# A nanobody against a Roadblock/LAMTOR2 domain

## The starting design and how it sits

The target is a Roadblock/LAMTOR2 domain-containing protein from a Latescibacteria bacterium, and the binder is a 116-residue nanobody. All structures and binding effects here are predicted by computation, not measured.

Target sequence: MEALEKALDILRNEAEAEGSMIVGRDGLTLSQVGAIGDVESIGALASNSLRSPQSLGEQLGNGGLVQVLMQFERGVVVVEPLTEDYVLVMVAGEDANIGMMRYALRKHKVDLIEALT

Starting design: EVQLVESGGGQVETGGSLRLSCQASGSIDRIIFTAWFRQRPGKEREFVATISNRGGTETYGSSVKGRFTISRDNAKSTVYLQMNSLKPEDTAVYYCYAAMKGSESWGQGTQVTVSS

The predicted pose of the binder on its target:
């Protein structure tokens, strides 16, 4: 747990994100760092957010879902499958640097997956 | 179990350089990443730099980026922190850290003092 939290916090800081969490496909939170708000609600919503994008990718013949990025008026949320059982959620505010968030995710994903499996 | 031993700390003037070493022993094949943290006087322990075991990717804290370099010598089971352009604000106890699945290890720490 502590190593997973450190890996998650290193990712959050490089991405300049406000918060990051790892949540199970069942919606239950495994690990969290930073400022996220209502962790249980956000984890469940983020986990559920993967269904429609996956169906869209299947309809188009594009293969498995890699990442969902949602840009809102005052923030950004990235949801990325890590393993069959776990999903990464990263939240950022109005000053989000989407390129940096995606770069940091790509850079740290292997270490996070290794810590989970 | 992984054991970590730091060395290379000492006193240096502003603008100088030091290289810290962290030698790992034990179940080192289980390490996911190795990192340096530091604790400045009166502050909490903070992240400095990390290097991934498999990918070799490096990440730096904002206050040291461009001045510090983390590297690894697999033959010696040693991770290094090259610290250049040192400032008085870099004065701290530097700790080596290793992350494994479900566990972690810390070294004993090595003092770095940067004088004006």
């Amino acid at each position: 747990m502590e190593a997973l939290e450190k890996a998650l916090d290193i990712l959050r800081n490089e991405a300049e994100a406000e918060g990051s969490m790892i949540v199970g496909r069942d919606g239950l939170t495994l690990s969290q760092v930073g400022a996220i708000g209502d962790v249980e609600s956000i984890g469940a919503l983020a986990s559920n957010s993967l269904r429609s994008p996956q169906s869209l990718g299947e309809q188009l013949g594009n293969g498995g879902l890699v990442q969902v990025l949602m840009q809102f008026e005052r923030g950004v949320v990235v949801v990325e499958p890590l393993t069959e059982d776990y999903v990464l959620v990263m939240v950022a505010g109005e000053d989000a640097n989407i390129g940096m968030m995606r770069y940091a995710l790509r850079k740290h994903k292997v270490d996070l997956i290794e810590a989970l499996t | 179990e992984v054991q970590l031993v730091e060395s290379g700390g000492g006193q240096v003037e502003t603008g100088g350089s030091l290289r810290l070493s962290c030698q790992a022993s034990g179940s080192i094949d289980r390490i996911i990443f190795t990192a340096w943290f530091r604790q400045r006087p009166g502050k909490e322990r903070e992240f400095v730099a990390t290097i991934s075991n498999r990918g070799g990717t490096e990440t730096y804290g904002s206050s040291v980026k461009g001045r510090f370099t983390i590297s690894r010598d697999n033959a010696k089971s040693t991770v290094y922190l090259q610290m250049n352009s040192l400032k008085p604000e870099d004065t701290a106890v530097y700790y080596c850290y290793a992350a494994m699945k479900g566990s972690e290890s810390w070294g004993q720490g090595t003092q770095v003092t940067v004088s004006s």

Numbering runs sequentially along each chain rather than by an antibody scheme. Residues are the binder's unless marked as the target's.

The nanobody sits across helices from both ends of the target chain. On the N-terminal helix, framework residues F37 and W106 join Y97 and E104 of CDR3 around target K6, while F33, F47, T50 and T59 cover target I10. On the C-terminal helix, I32 of CDR1 rests against target D111, E114 and A115. CDR2 adds hydrogen bonds from S52 to target D111 and from the E58 backbone to target K107, plus a salt bridge from R54 to target E114.

## CDR3 and CDR1 on the N-terminal helix

The first mutant combines Y97H and A99K, replacing residues that touch target K6 and A3 respectively. Under these changes, the interface is predicted to become much weaker. No reliable binding pose emerges. A smaller ring or a new positive charge near target K6 could be responsible, but the effects cannot be separated.

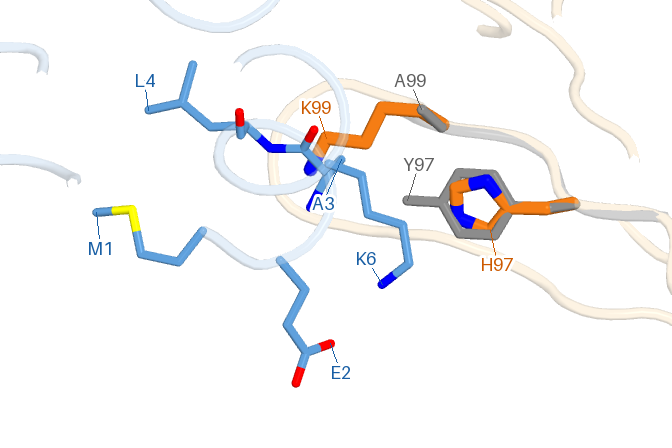
Y97H and A99K laid onto the earlier pose near target A3 and K6, with old side chains gray, new ones orange and target residues blue. These views use one predicted model apiece and draw its polar contacts as dashes; the text follows the consensus of the predictions, so the two can differ.

A99F puts an aromatic ring where alanine touches target A3. With it in place, the binder roughly matches the current lead in predicted binding, so the starting design stays. F99 reaches target A3, L4, A7 and A115, and K101 and E104 gain packing too. However, F37 loses target K6, and T50 and T59 lose target I10, which may cancel the gains.

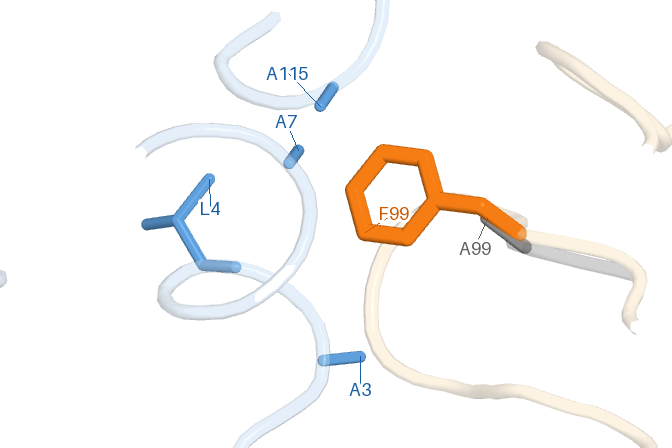
A99F with target A3, L4, A7 and A115.

F33K replaces the CDR1 ring lying on target A7 and I10. Computationally, this mutant binds far less favorably than the current lead. Its placement is uncertain, plausibly because a charged, flexible side chain is a poor cover for a nonpolar patch.

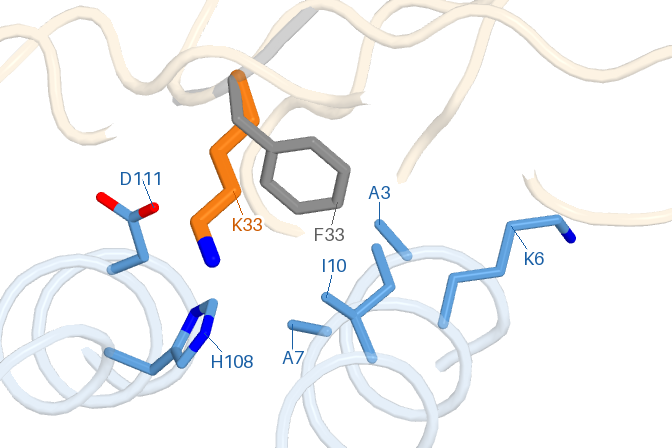
F33K laid onto the earlier pose near target K6, A7 and I10.

Y97V trades the ring against target K6 for a short, branched side chain. Predicted affinity is severely compromised. The model finds no dependable pose; valine is probably too short to lie along the lysine as tyrosine does.

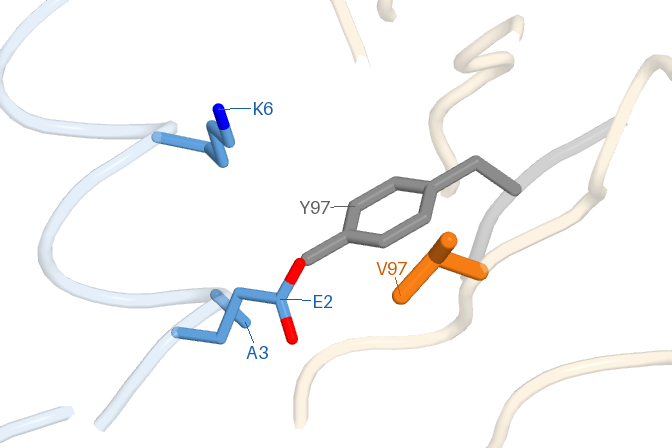
Y97V with target E2, A3 and K6.

## CDR2 and CDR3 across both helices

T57S and K101S come together. T57 touches target K107, while K101 contacts target T117 and hydrogen-bonds to its backbone. Under this pair, the interface is expected to become stronger, and the mutant becomes the current lead. S57 keeps the contact with target K107, S101 moves its packing and backbone hydrogen bond to target A115, and T59 loses its packing against target H108. The shorter residue at 101 may fit the helix end better, though neither change is tested alone.

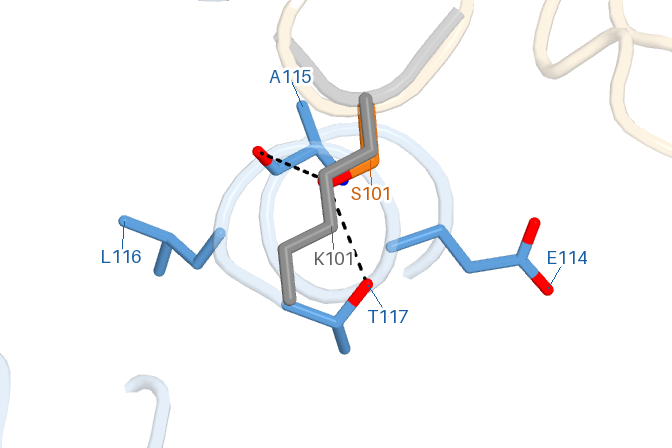
K101S with target E114, A115, L116 and T117.

S57D places a carboxylate where serine touches target K107. With it in place, the binder is predicted to fall far short of the current lead. No trustworthy pose forms, despite the chance of a salt bridge. Repulsion from E58 or target D111 may outweigh that attraction.

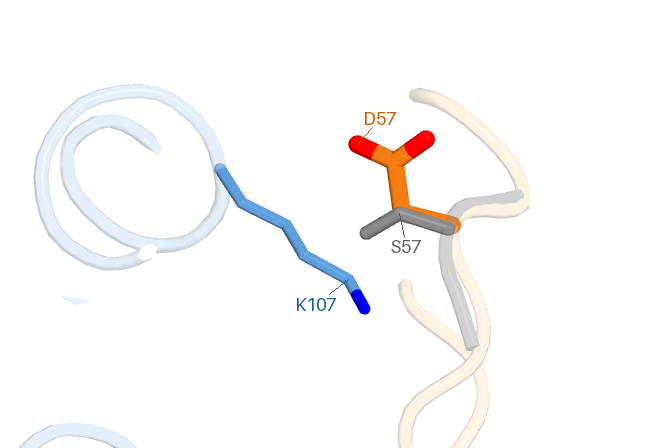
S57D beside target K107.

Y97E substitutes an acid for the ring on target K6. In the model, this mutant binds much less well than the current lead. Its position is unresolved, suggesting that an opposite charge cannot replace aromatic packing along the lysine.

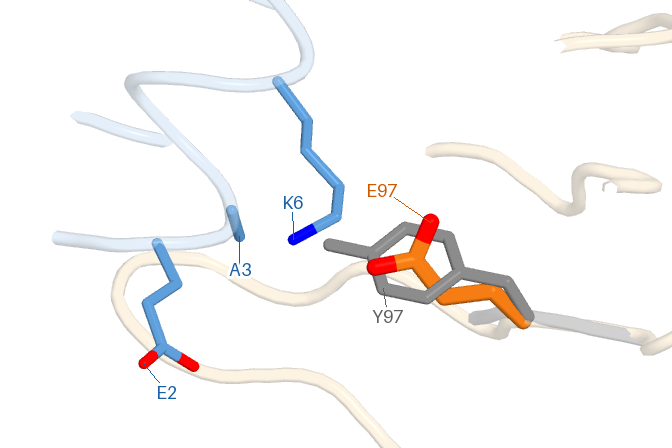
Y97E laid onto the earlier pose near target E2, A3 and K6.

A99G removes a methyl group that now only grazes target A3. Predicted affinity is improved, and G99 joins S57 and S101 in the current lead. Glycine also just brushes target A3, and F33 loses its contact with target I10, so the contacts do not explain the gain. Extra backbone freedom may help CDR3 settle.

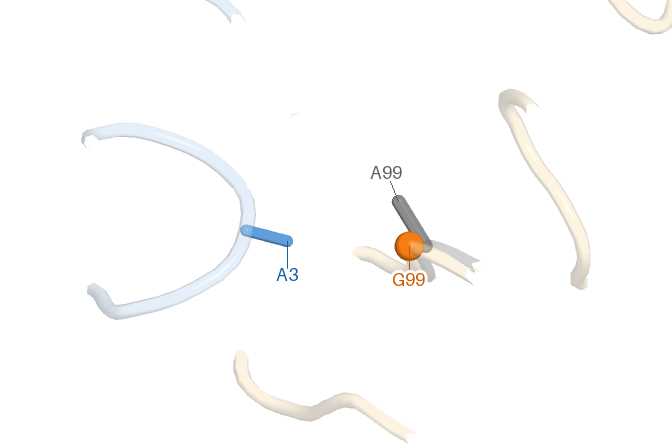
A99G beside target A3.

The next mutant pairs T59M with S101D. In the current lead, T59 lies against target I10, E14 and H108 and hydrogen-bonds to target K107 and H108, while S101 bonds to the backbone of target A115. Under these changes, the modelled interface becomes far weaker. There is no convincing pose. Methionine lacks threonine's hydroxyl, and aspartate brings negative charge near the target's acidic C-terminus, so either could contribute.

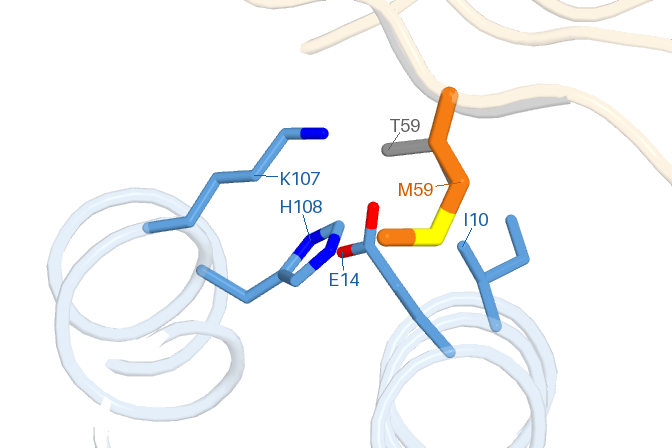
T59M laid onto the earlier pose among target I10, E14, K107 and H108.

T59L changes only that threonine, the hydrogen-bond partner of target K107 and H108. With leucine in place, the binder is predicted to underperform the current lead by a wide margin. It has no well-defined placement, which suggests that this site between the helices needs a small side chain with a hydroxyl.

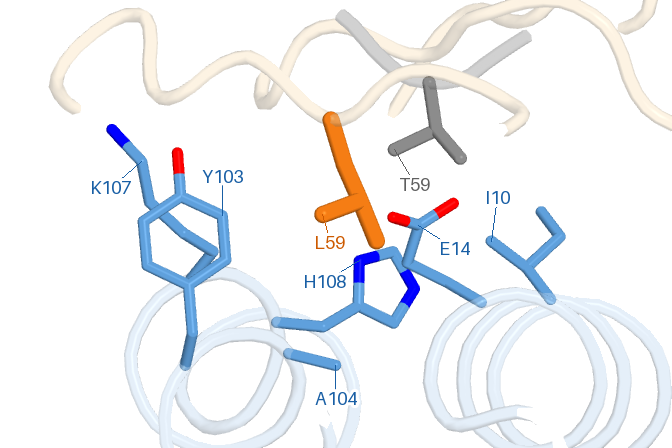
T59L among target I10, E14, K107 and H108.

## The aromatic face around target K6 and A7

Y97F and E104R alter two partners of target K6: the ring that lies against it and the acid that forms a salt bridge with it. Computationally, the mutant compares very unfavorably with the current lead. No reliable complex forms. Reversing the charge beside a lysine is a plausible cause, but loss of the tyrosine hydroxyl may also matter.

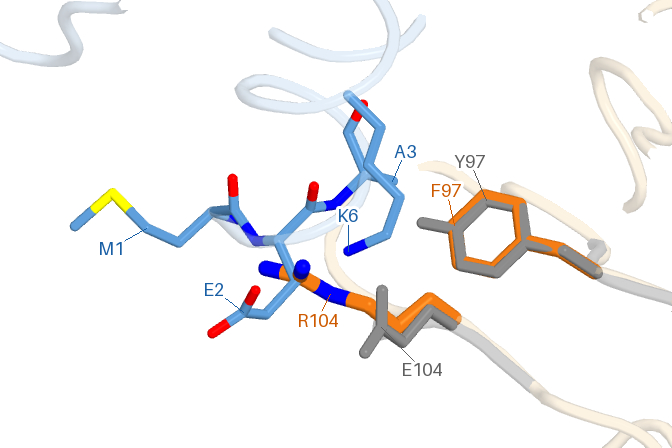
Y97F and E104R laid onto the earlier pose near target E2, A3 and K6.

F33Y adds a hydroxyl to the ring on target A7, and the accompanying S101A removes the one bonded to the backbone of target A115. Expected affinity is sharply reduced. The pose is uncertain, and the cost could come from burying a polar group, losing a hydrogen bond, or both.

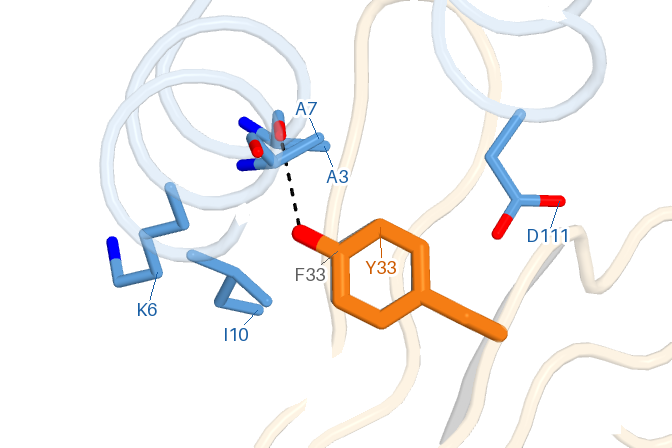
F33Y with target A3, K6, A7, I10 and D111.

## The CDR2 edge and the CDR3 loop

G55T adds a side chain at a CDR2 position with no consistent target contact. Under this change, the interface is predicted to become stronger, and T55 is carried into the current lead. It rests on target V110, probably extending the nonpolar contact surface without disturbing the rest.

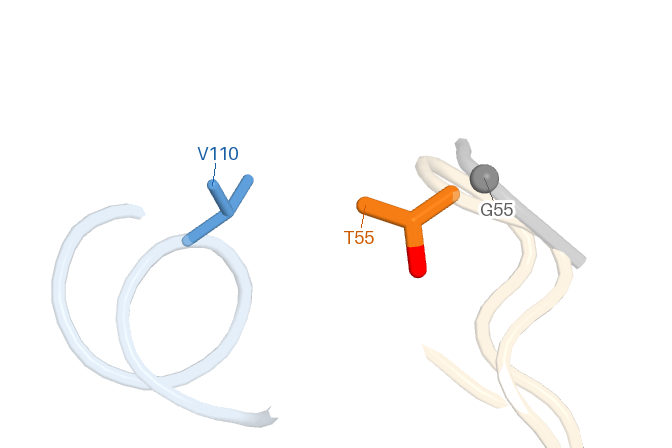
G55T beside target V110.

E104Y replaces the acid paired with target K6. With tyrosine in place, the binder trails far behind the current lead in computed binding. Y104 leans on target E2 instead, which apparently does not make up for the lost salt bridge.

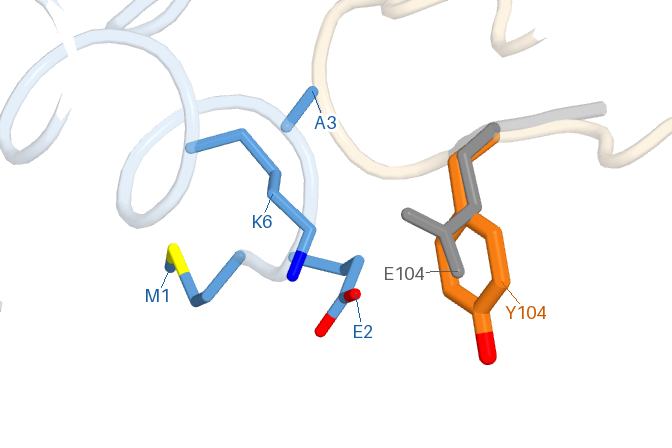
E104Y with target E2, A3 and K6.

Y97N puts a small amide in place of the ring against target K6. In the model, this mutant binds much less favorably than the current lead. It cannot be placed with confidence. As with valine and glutamate, the likely loss is tyrosine's broad packing surface.

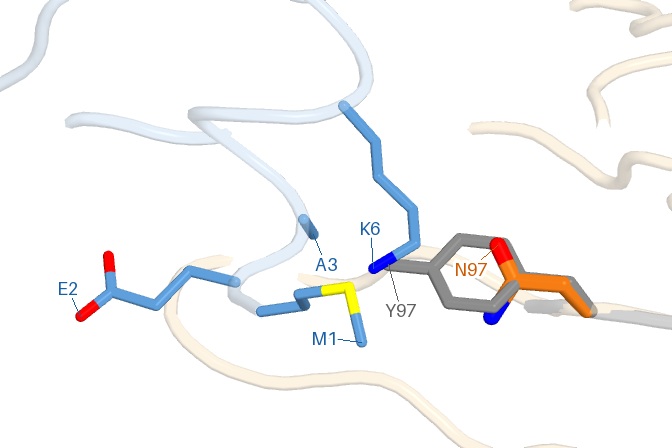
Y97N laid onto the earlier pose near target E2, A3 and K6.

S101Y and G102K enlarge two CDR3 neighbors: the serine bonded to the backbone of target A115 and a glycine that skims the same residue. Predicted affinity is compromised, and the current lead stays. Y101 spreads over target A115, L116 and T117 but loses the hydrogen bond, K102 finds no lasting contact, and R54 picks up target V110. The extra packing may not repay the lost bond or the lost flexibility of glycine.

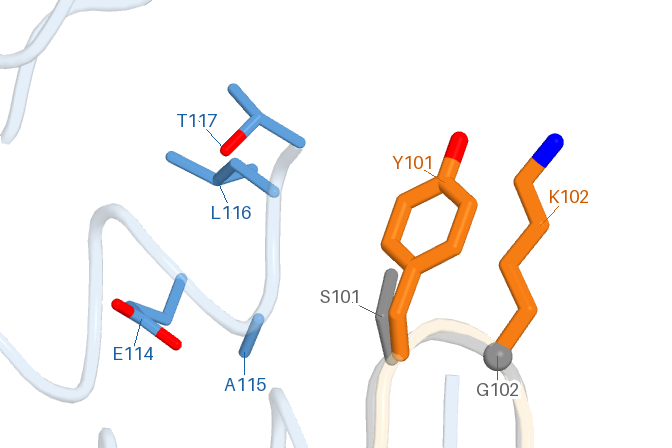
S101Y and G102K with target E114, A115, L116 and T117.

## The whole interface

The best design carries T57S, K101S, A99G and G55T. It is predicted to bind far better than the starting design, and its interface is modelled with confidence.

Final design: EVQLVESGGGQVETGGSLRLSCQASGSIDRIIFTAWFRQRPGKEREFVATISNRTGSETYGSSVKGRFTISRDNAKSTVYLQMNSLKPEDTAVYYCYAGMSGSESWGQGTQVTVSS

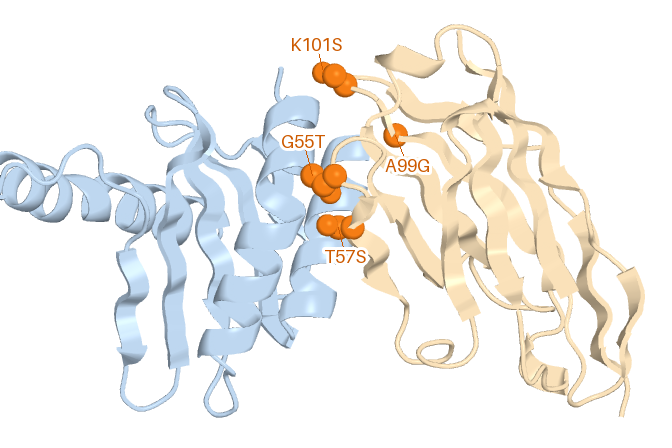
The final complex, with the target pale blue, the binder pale orange and the changes G55T, T57S, A99G and K101S as orange spheres.

On the N-terminal helix, the predictions favor aromatic packing around target K6 from F37, Y97 and W106, with an acid at 104 for the salt bridge. They also favor a nonpolar ring at 33 over target A3 and A7, while F47 and T50 cover target I10. Between the helices, threonine at 59 supplies both packing and hydrogen bonds. I32, S52, R54 and the E58 backbone hold the C-terminal helix, although no mutant tests them.

Elsewhere the predictions favor small residues: threonine at 55 to reach target V110, glycine at 99, and serines at 57 and 101, which are supported only as a pair. They disfavor nonaromatic residues at 97, lysine at 33, aspartate at 57, larger hydrophobic residues at 59 and loss of the acid at 104. Neither placing a new acid beside a target lysine nor adding bulk to CDR3 improves predicted binding in these mutants.